# Fitting a nanobody to a bacterial glyoxalase-family protein

This site poses a problem of mixed chemistry. Across helix, strand and loop, nonpolar side chains lie among acids and bases, so a binder has to cover the greasy patches without leaving nearby charges stranded. The target is a bacterial glyoxalase/fosfomycin resistance/dioxygenase domain-containing protein, possibly just one domain of it, and the binder is a nanobody (VHH).

Target sequence: MNTEPNIKQAVPFFMIADMISSLAFYIDQVGFELKMKWVPAGRIEWCWLQFGHASIMLQEHMKTGEYTEHKKGLGVCVCFMCNDAVALYHTFRSKGLAVNEPVVENGLWVIKLTDPDGYNLLFESETDVSEETKYSDWIAAGK

Starting nanobody: EVQLVESGGGLVQAGGSLRLSCVASGITLSDKYLAWYRQPPGNERDWVATIYGDETFYADSVKGRFTVSRDNAKNTLYLQMNSLEPEDTATYYCWDLDLDIWGQGTLVTVSS

This is the structural model for those sequences.
């Protein structure tokens, strides 16, 4: 008799300052899909977003208090493992996102985005290209 | 029976203006997260502008030239497009996030 693991997944849960800015970033620009929402006073105050097998949750926090006193996301990055991070780089640039050029780290093309609240997102895909190679240098070498 | 219907597209010279309309039936547009997208010929749909409540947000490529607005009395979403460029040529769609529904689109052609 086979049983599935009790823990099914981990879902990053971000406290965010402004839901419209975050939804524009995650849905309209990055490409996440809205799966669930909570609308207690006629506005989305919490949502569940999904992109492929990856999920995140957003909740709008009060604009005063602890979330205005501290930099968000210190010591944490969310890494999205992708089939083709270079393709995502081009898509994100076409959508006007401030994305760093891909660099090879630990056998992966790595690109970085920072969301409107300062939460750091990495998108990574496997590569045989040499460590520390920048995408611009790789292209210039005829690859 | 919920529908979004875009209109107002057409042929316009570079530097010109157009106003697109998106009329909703079967739902009330007030308090909705609504967006305009566009699909240039041979390309993917691309985000243009969003309105939610009284807040608006724009893609960098259209900021300062396009204005999204909503008239609740007419149940209509608008996109005012000024200083049009040939790169703005696309089929324009309105989108309701909650229901994930799209209109049929209205074609905008900007000639140089």
């Amino acid at each position: 008799m086979n049983t599935e693991p009790n823990i099914k997944q981990a879902v990053p849960f971000f406290m965010i300052a402004d839901m419209i800015s975050s939804l524009a970033f995650y849905i309209d620009q990055v490409g996440f899909e809205l799966k669930m929402k909570w609308v207690p006073a006629g506005r989305i105050e919490w949502c569940w977003l999904q992109f492929g097998h990856a999920s995140i949750m957003l909740q709008e926090h009060m604009k005063t208090g602890e979330y205005t006193e501290h930099k968000k996301g210190l010591g944490v990055c969310v890494c999205f493992m992708c089939n083709d991070a270079v393709a995502l780089y081009h898509t994100f640039r076409s959508k006007g996102l401030a994305v760093n050029e891909p660099v090879v780290e630990n056998g992966l093309w790595v690109i970085k985005l920072t969301d409107p609240d300062g939460y750091n997102l990495l998108f990574e895909s496997e590569t045989d290209v040499s460590e520390e190679t920048k995408y611009s240098d790789w292209i210039a070498a005829g690859k | 029976e919920v529908q979004l219907v875009e209109s107002g597209g057409g042929l316009v010279q570079a530097g010109g203006s157009l106003r697109l309309s998106c009329v909703a039936s079967g739902i009330t547009l007030s308090d909705k997260y609504l967006a305009w997208y566009r699909q240039p010929p041979g390309n993917e749909r691309d985000w243009v502008a969003t309105i939610y409540g009284d807040e608006t947000f724009y893609a960098d490529s259209v900021k300062g030239r396009f204005t999204v607005s909503r008239d609740n009395a007419k149940n209509t979403l608008y996109l005012q497009m000024n200083s049009l460029e040939p790169e703005d040529t696309a089929t324009y769609y309105c989108w309701d996030l909650d229901l994930d529904i799209w209109g049929q689109g209205t074609l905008v052609t900007v000639s140089s």

All structures and outcomes here come from prediction, not measurement, and real binding may differ. Residues are numbered sequentially along each chain, not by an antibody scheme. Each step mutates the baseline, meaning the best design so far, and is judged against it. We begin with a nanobody that the model cannot place on the target with confidence.

## 1. L97V

Shortening CDR3's L97 to valine is predicted to impair binding. Neither version has a dependable pose, so no contact explains the difference. Leucine stays.

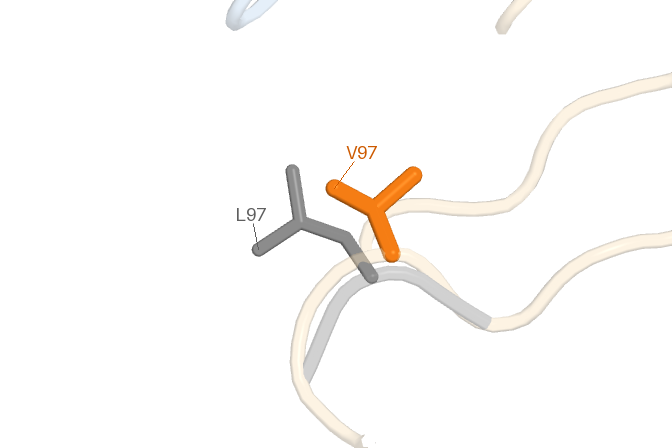
L97V, with the old binder laid onto the new pose and no target residue near enough to draw; close-ups show old side chains in gray, new ones in orange and target residues in blue. These views use one predicted model apiece and draw its polar contacts as dashes; only those that persist from model to model count as bonds in the text.

## 2. D98Q

For D98Q, next door in CDR3, the predicted effect is negative. Glutamine removes a negative charge, but with both placements uncertain we cannot name a partner that misses it. We keep the aspartate.

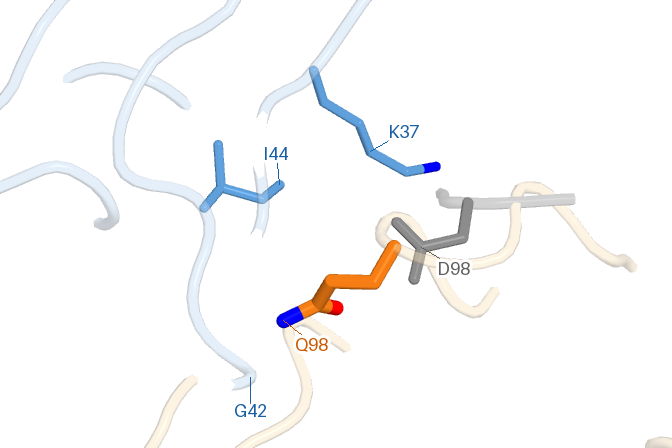
D98Q with target K37, G42 and I44.

## 3. Y33F

With Y33F in CDR1, the nanobody is less likely to bind, by the model. The ring loses only its hydroxyl, but the pose remains too unsettled to say why that matters. The baseline stands.

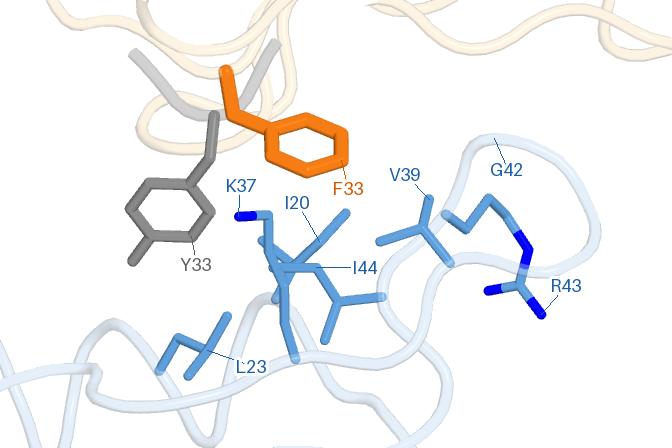
Y33F with target residues including I20, L23 and K37.

## 4. L97W

Enlarging CDR3's L97 to tryptophan is predicted to impair binding. Again there are no trustworthy contacts to read. Leucine has outdone both a smaller and a larger side chain, and remains.

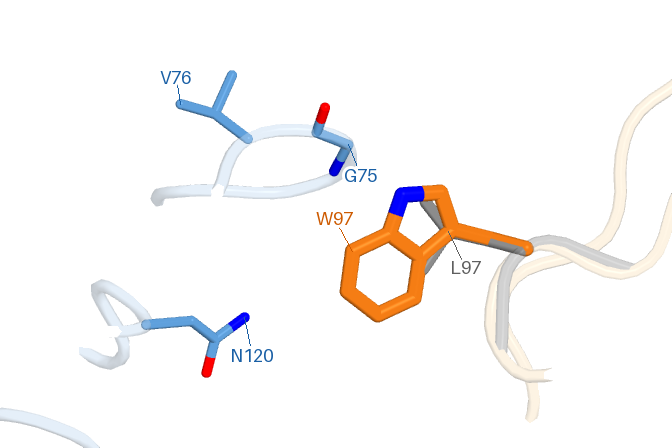
L97W, with the old binder laid onto the new pose, beside target G75, V76 and N120.

## 5. G53L

G53L, in CDR2, is predicted to improve binding greatly. A confident pose emerges, with the new leucine resting against R43 in a target loop. Arginine has a hydrocarbon stem beneath its charged tip, which plausibly suits a nonpolar neighbor; replacing glycine may also stiffen CDR2. This becomes the baseline.

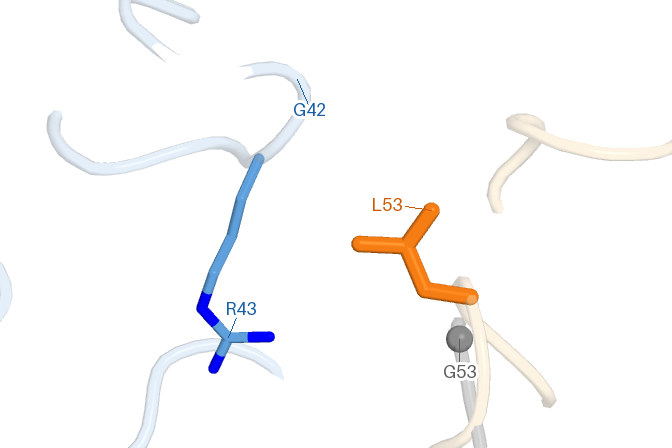
G53L with target G42 and R43.

## 6. Y33G and D98Y

Pairing Y33G in CDR1 with D98Y in CDR3 has a strongly negative predicted effect. In the baseline, Y33 lies against target L23 and hydrogen-bonds to target D28 and the backbone of A24, while D98 forms a salt bridge with target K37. Glycine has no side chain, tyrosine has no charge, and the pose becomes unreliable. Either loss could be responsible, and neither mutation is kept.

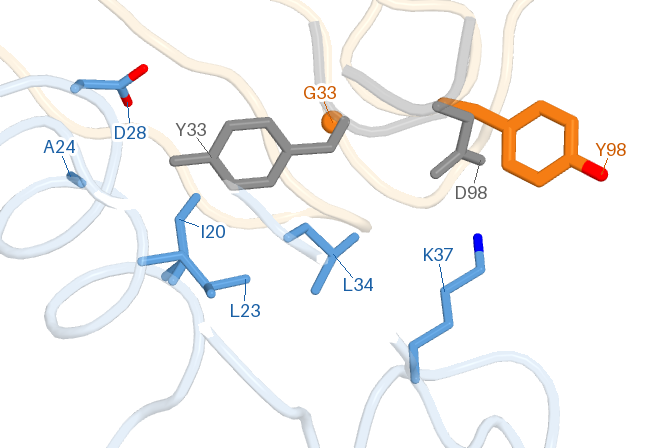
Y33G and D98Y, laid onto the earlier pose, with target residues including L23, A24, D28 and K37.

## 7. I51L and L97V

The variant with I51L in CDR2 and L97V in CDR3 is much less likely to bind, by the model, and can no longer be placed confidently. I51 only grazes target I20, whereas L97 covers target I27 and L34. Valine may fall short of that nonpolar patch, consistent with step 1, though I51L could contribute too. Both are dropped.

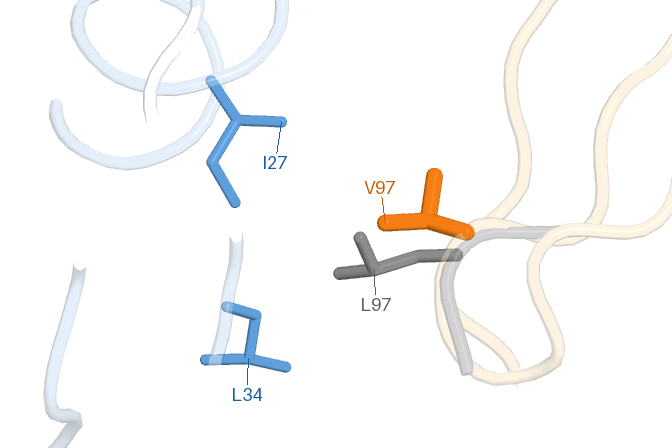
L97V, laid onto the earlier pose, with target I27 and L34.

## 8. Y52L and F57M

Together, the CDR2 mutations Y52L and F57M are predicted to impair binding severely. Y52 contacts target I20, R43 and I44 and hydrogen-bonds to the I44 backbone; leucine retains only I20. Methionine adds target I20 and S21 to the A24 contact of F57, while binder E55 loses a salt bridge with target R43. The weakened hold on the target loop is a likely cause, but the mutations are not separated. We keep neither.

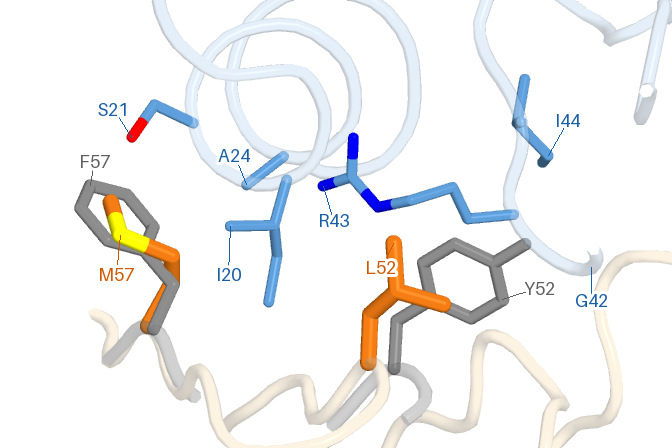
Y52L and F57M with target residues including I20, A24, R43 and I44.

## 9. Y52P

For Y52P alone, the predicted effect is strongly negative, and confidence in the pose is lost. Proline cannot reproduce the tyrosine's reach across target I20, R43 and I44, and it may also distort CDR2. Y52 stays.

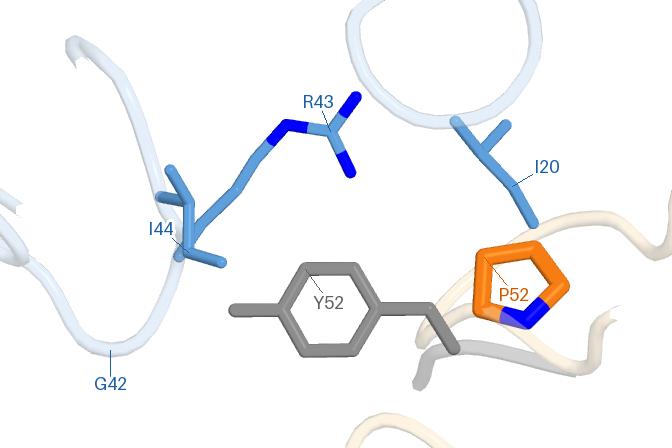
Y52P, laid onto the earlier pose, with target I20, G42, R43 and I44.

## 10. I51V and F57K

Combining I51V and F57K in CDR2 is predicted to improve binding. Valine brushes target I20 much as isoleucine does. Where F57 meets only target A24, lysine lies along I20, S21 and A24 and hydrogen-bonds to S21.

Elsewhere, binder Y33 settles against target D28 and binder W95 against I27, while Y52 loses contact with R43. The nanobody may be seating better on the helical surface, though neither mutation can take sole credit. Both enter the baseline.

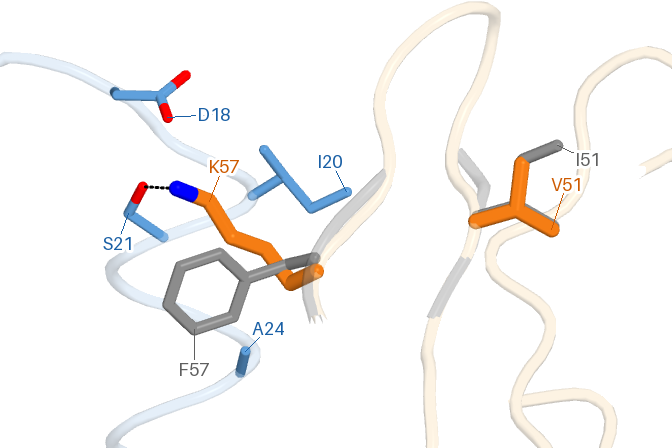
F57K and I51V with target D18, I20, S21 and A24.

## 11. Y52T

Y52T leaves the nanobody far less likely to bind, by the model, with no reliable placement. Threonine offers a hydroxyl, but probably on too short a side chain to span target I20 and I44 or replace the hydrogen bond to the I44 backbone. The baseline is unchanged.

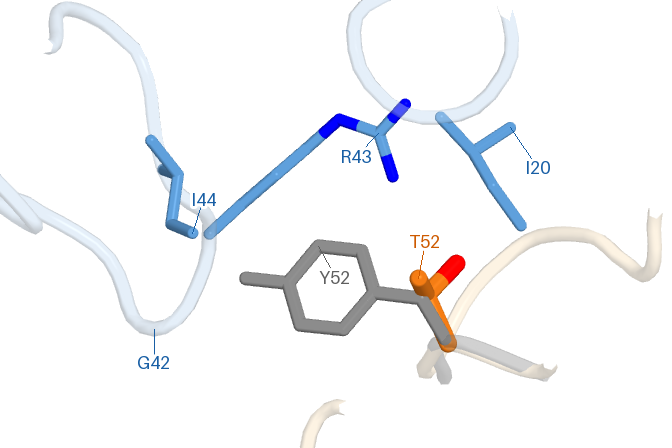
Y52T, laid onto the earlier pose, with target I20, G42, R43 and I44.

## 12. Y52F

Y52F is predicted to impair binding severely, and the pose again becomes uncertain. Phenylalanine keeps the ring and removes just the hydroxyl, which points to the hydrogen bond with the target's I44 backbone. Taken with threonine, this suggests that position 52 needs a hydroxyl held at the end of a ring. Tyrosine is retained.

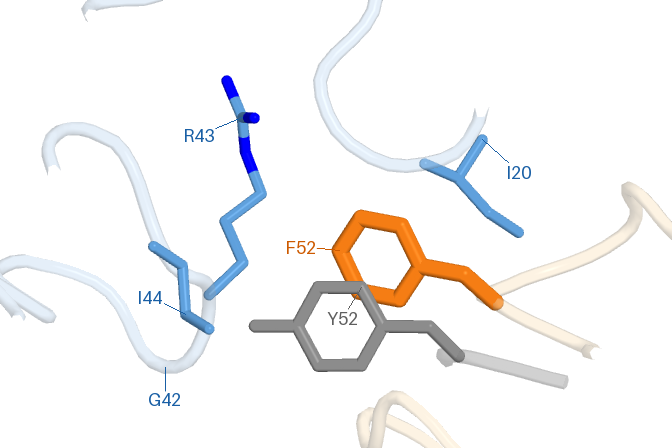
Y52F with target I20, G42, R43 and I44.

## 13. L53R

Putting arginine in place of CDR2's L53 has a strongly negative predicted effect. It still lies against target R43, and binder Y52 regains contact there, but binder E55 loses its salt bridge to R43 and Y33 its close fit against target D28. Adjacent positive charges may be unsettling the interface. We keep leucine.

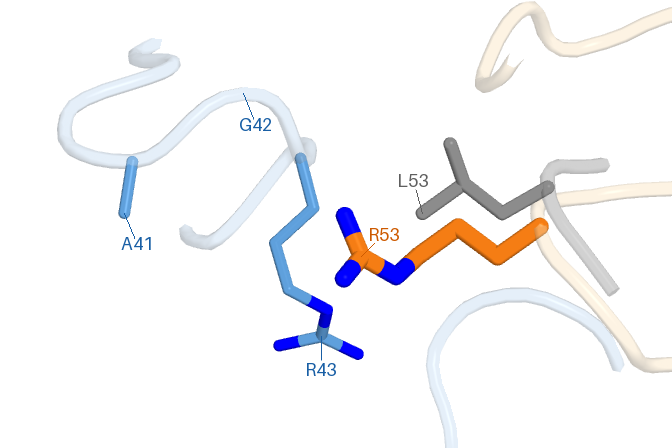
L53R with target A41, G42 and R43.

## 14. K57V

With K57V in CDR2, the nanobody is more likely to bind, by the model. Valine touches only target I20, giving up the lysine's contacts with S21 and A24 and its hydrogen bond to S21, so the contacts alone do not explain the gain. Perhaps a compact nonpolar group fits beside I20 without the cost of confining a long, charged chain. V57 is carried forward.

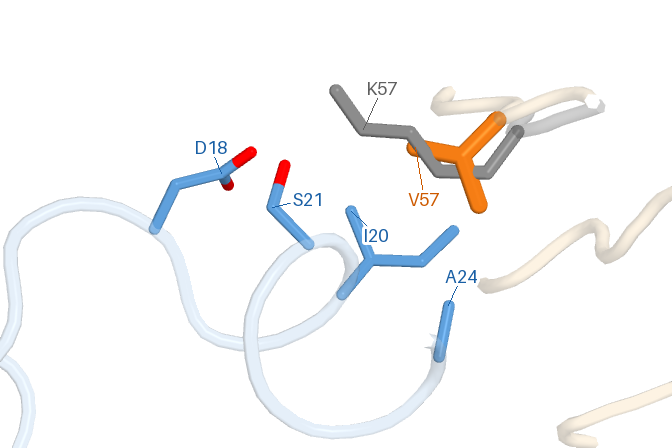
K57V with target D18, I20, S21 and A24.

## 15. L53N

The predicted effect of L53N is negative. Asparagine is close to leucine in size but polar, and it only skims target G42 and R43, whereas leucine sits firmly against R43. Alongside glycine and arginine, this suggests a preference for uncharged, nonpolar bulk. L53 remains.

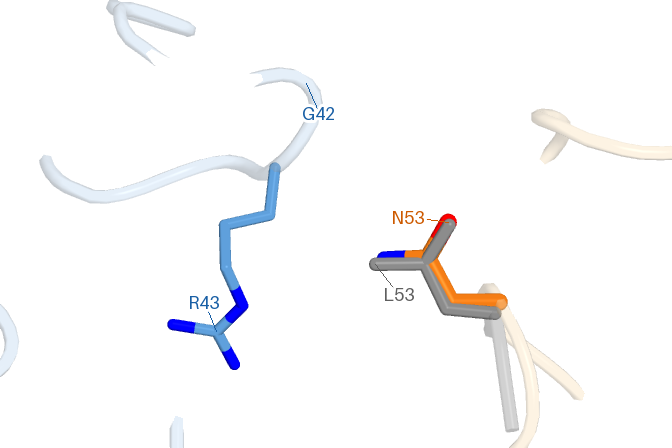
L53N with target G42 and R43.

## 16. V57Y

V57Y is predicted to impair binding greatly. Tyrosine reaches target S21 and A24 as well as I20, yet as with lysine, wider contact brings no advantage over valine. A large ring may crowd this part of the helix. Valine stays.

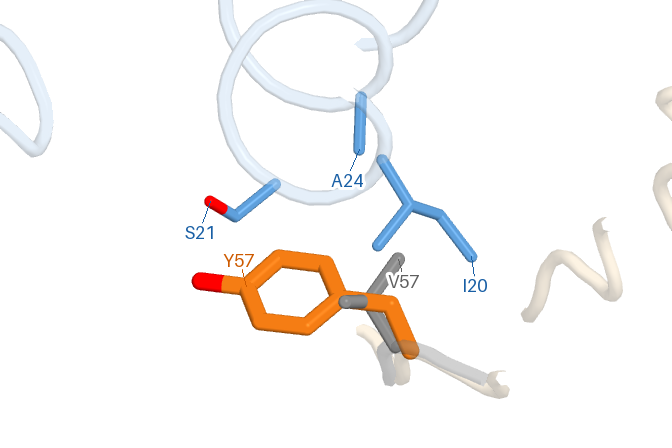
V57Y with target I20, S21 and A24.

## 17. E55R

Reversing the charge in CDR2 with E55R leaves predicted binding essentially unchanged. Glutamate sits near the like-charged target D18; arginine forms a salt bridge with it, and both touch target I20. The better pairing brings no clear gain, perhaps because water screens these charges or because target R43 is also close. The baseline keeps E55.

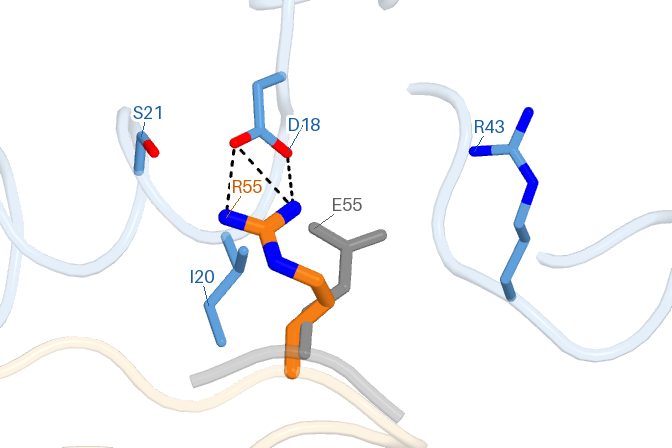
E55R with target D18, I20, S21 and R43.

## What the target wants

The best design comes from step 14 and differs from the start by I51V, G53L and F57V, all in CDR2. It has a confidently modelled interface and is far more likely to bind, by the model.

Final nanobody: EVQLVESGGGLVQAGGSLRLSCVASGITLSDKYLAWYRQPPGNERDWVATVYLDETVYADSVKGRFTVSRDNAKNTLYLQMNSLEPEDTATYYCWDLDLDIWGQGTLVTVSS

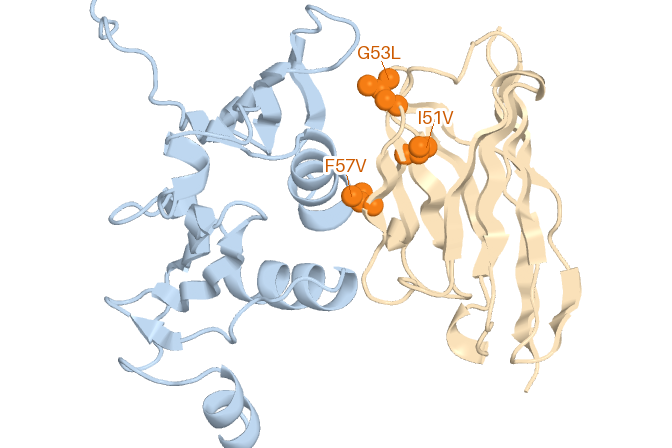
The final complex, with the target in pale blue, the binder in pale orange and side chains that differ from the start as orange spheres.

At the target loop, the predictions favor tyrosine at binder position 52, contacting I20, R43 and I44 and hydrogen-bonding to the I44 backbone, with a nonpolar leucine at 53 against R43. Beside target I20 they favor a small hydrophobic residue at 57. Binder position 55 accepts either charge, and valine at 51 is never tested alone.

On the helical surface, target D28 takes hydrogen bonds from binder Y33 and T50 and from framework Y37 and W47. Binder W95 and L97 cover target I27, with L97 also reaching L34. Binder D98 pairs with target K37, and the backbone of framework R45 hydrogen-bonds to target K95. The predictions support keeping tyrosine at 33, leucine at 97 and an acid at 98, although that evidence comes from uncertain poses or paired mutations; the roles of the others rest on the modelled structure alone.

The predictions disfavor replacing Y52, even with phenylalanine, putting glycine, a positive charge or a polar amide at 53, and placing a bulky ring at 57. An extra contact or salt bridge is not in itself a reason to expect tighter binding.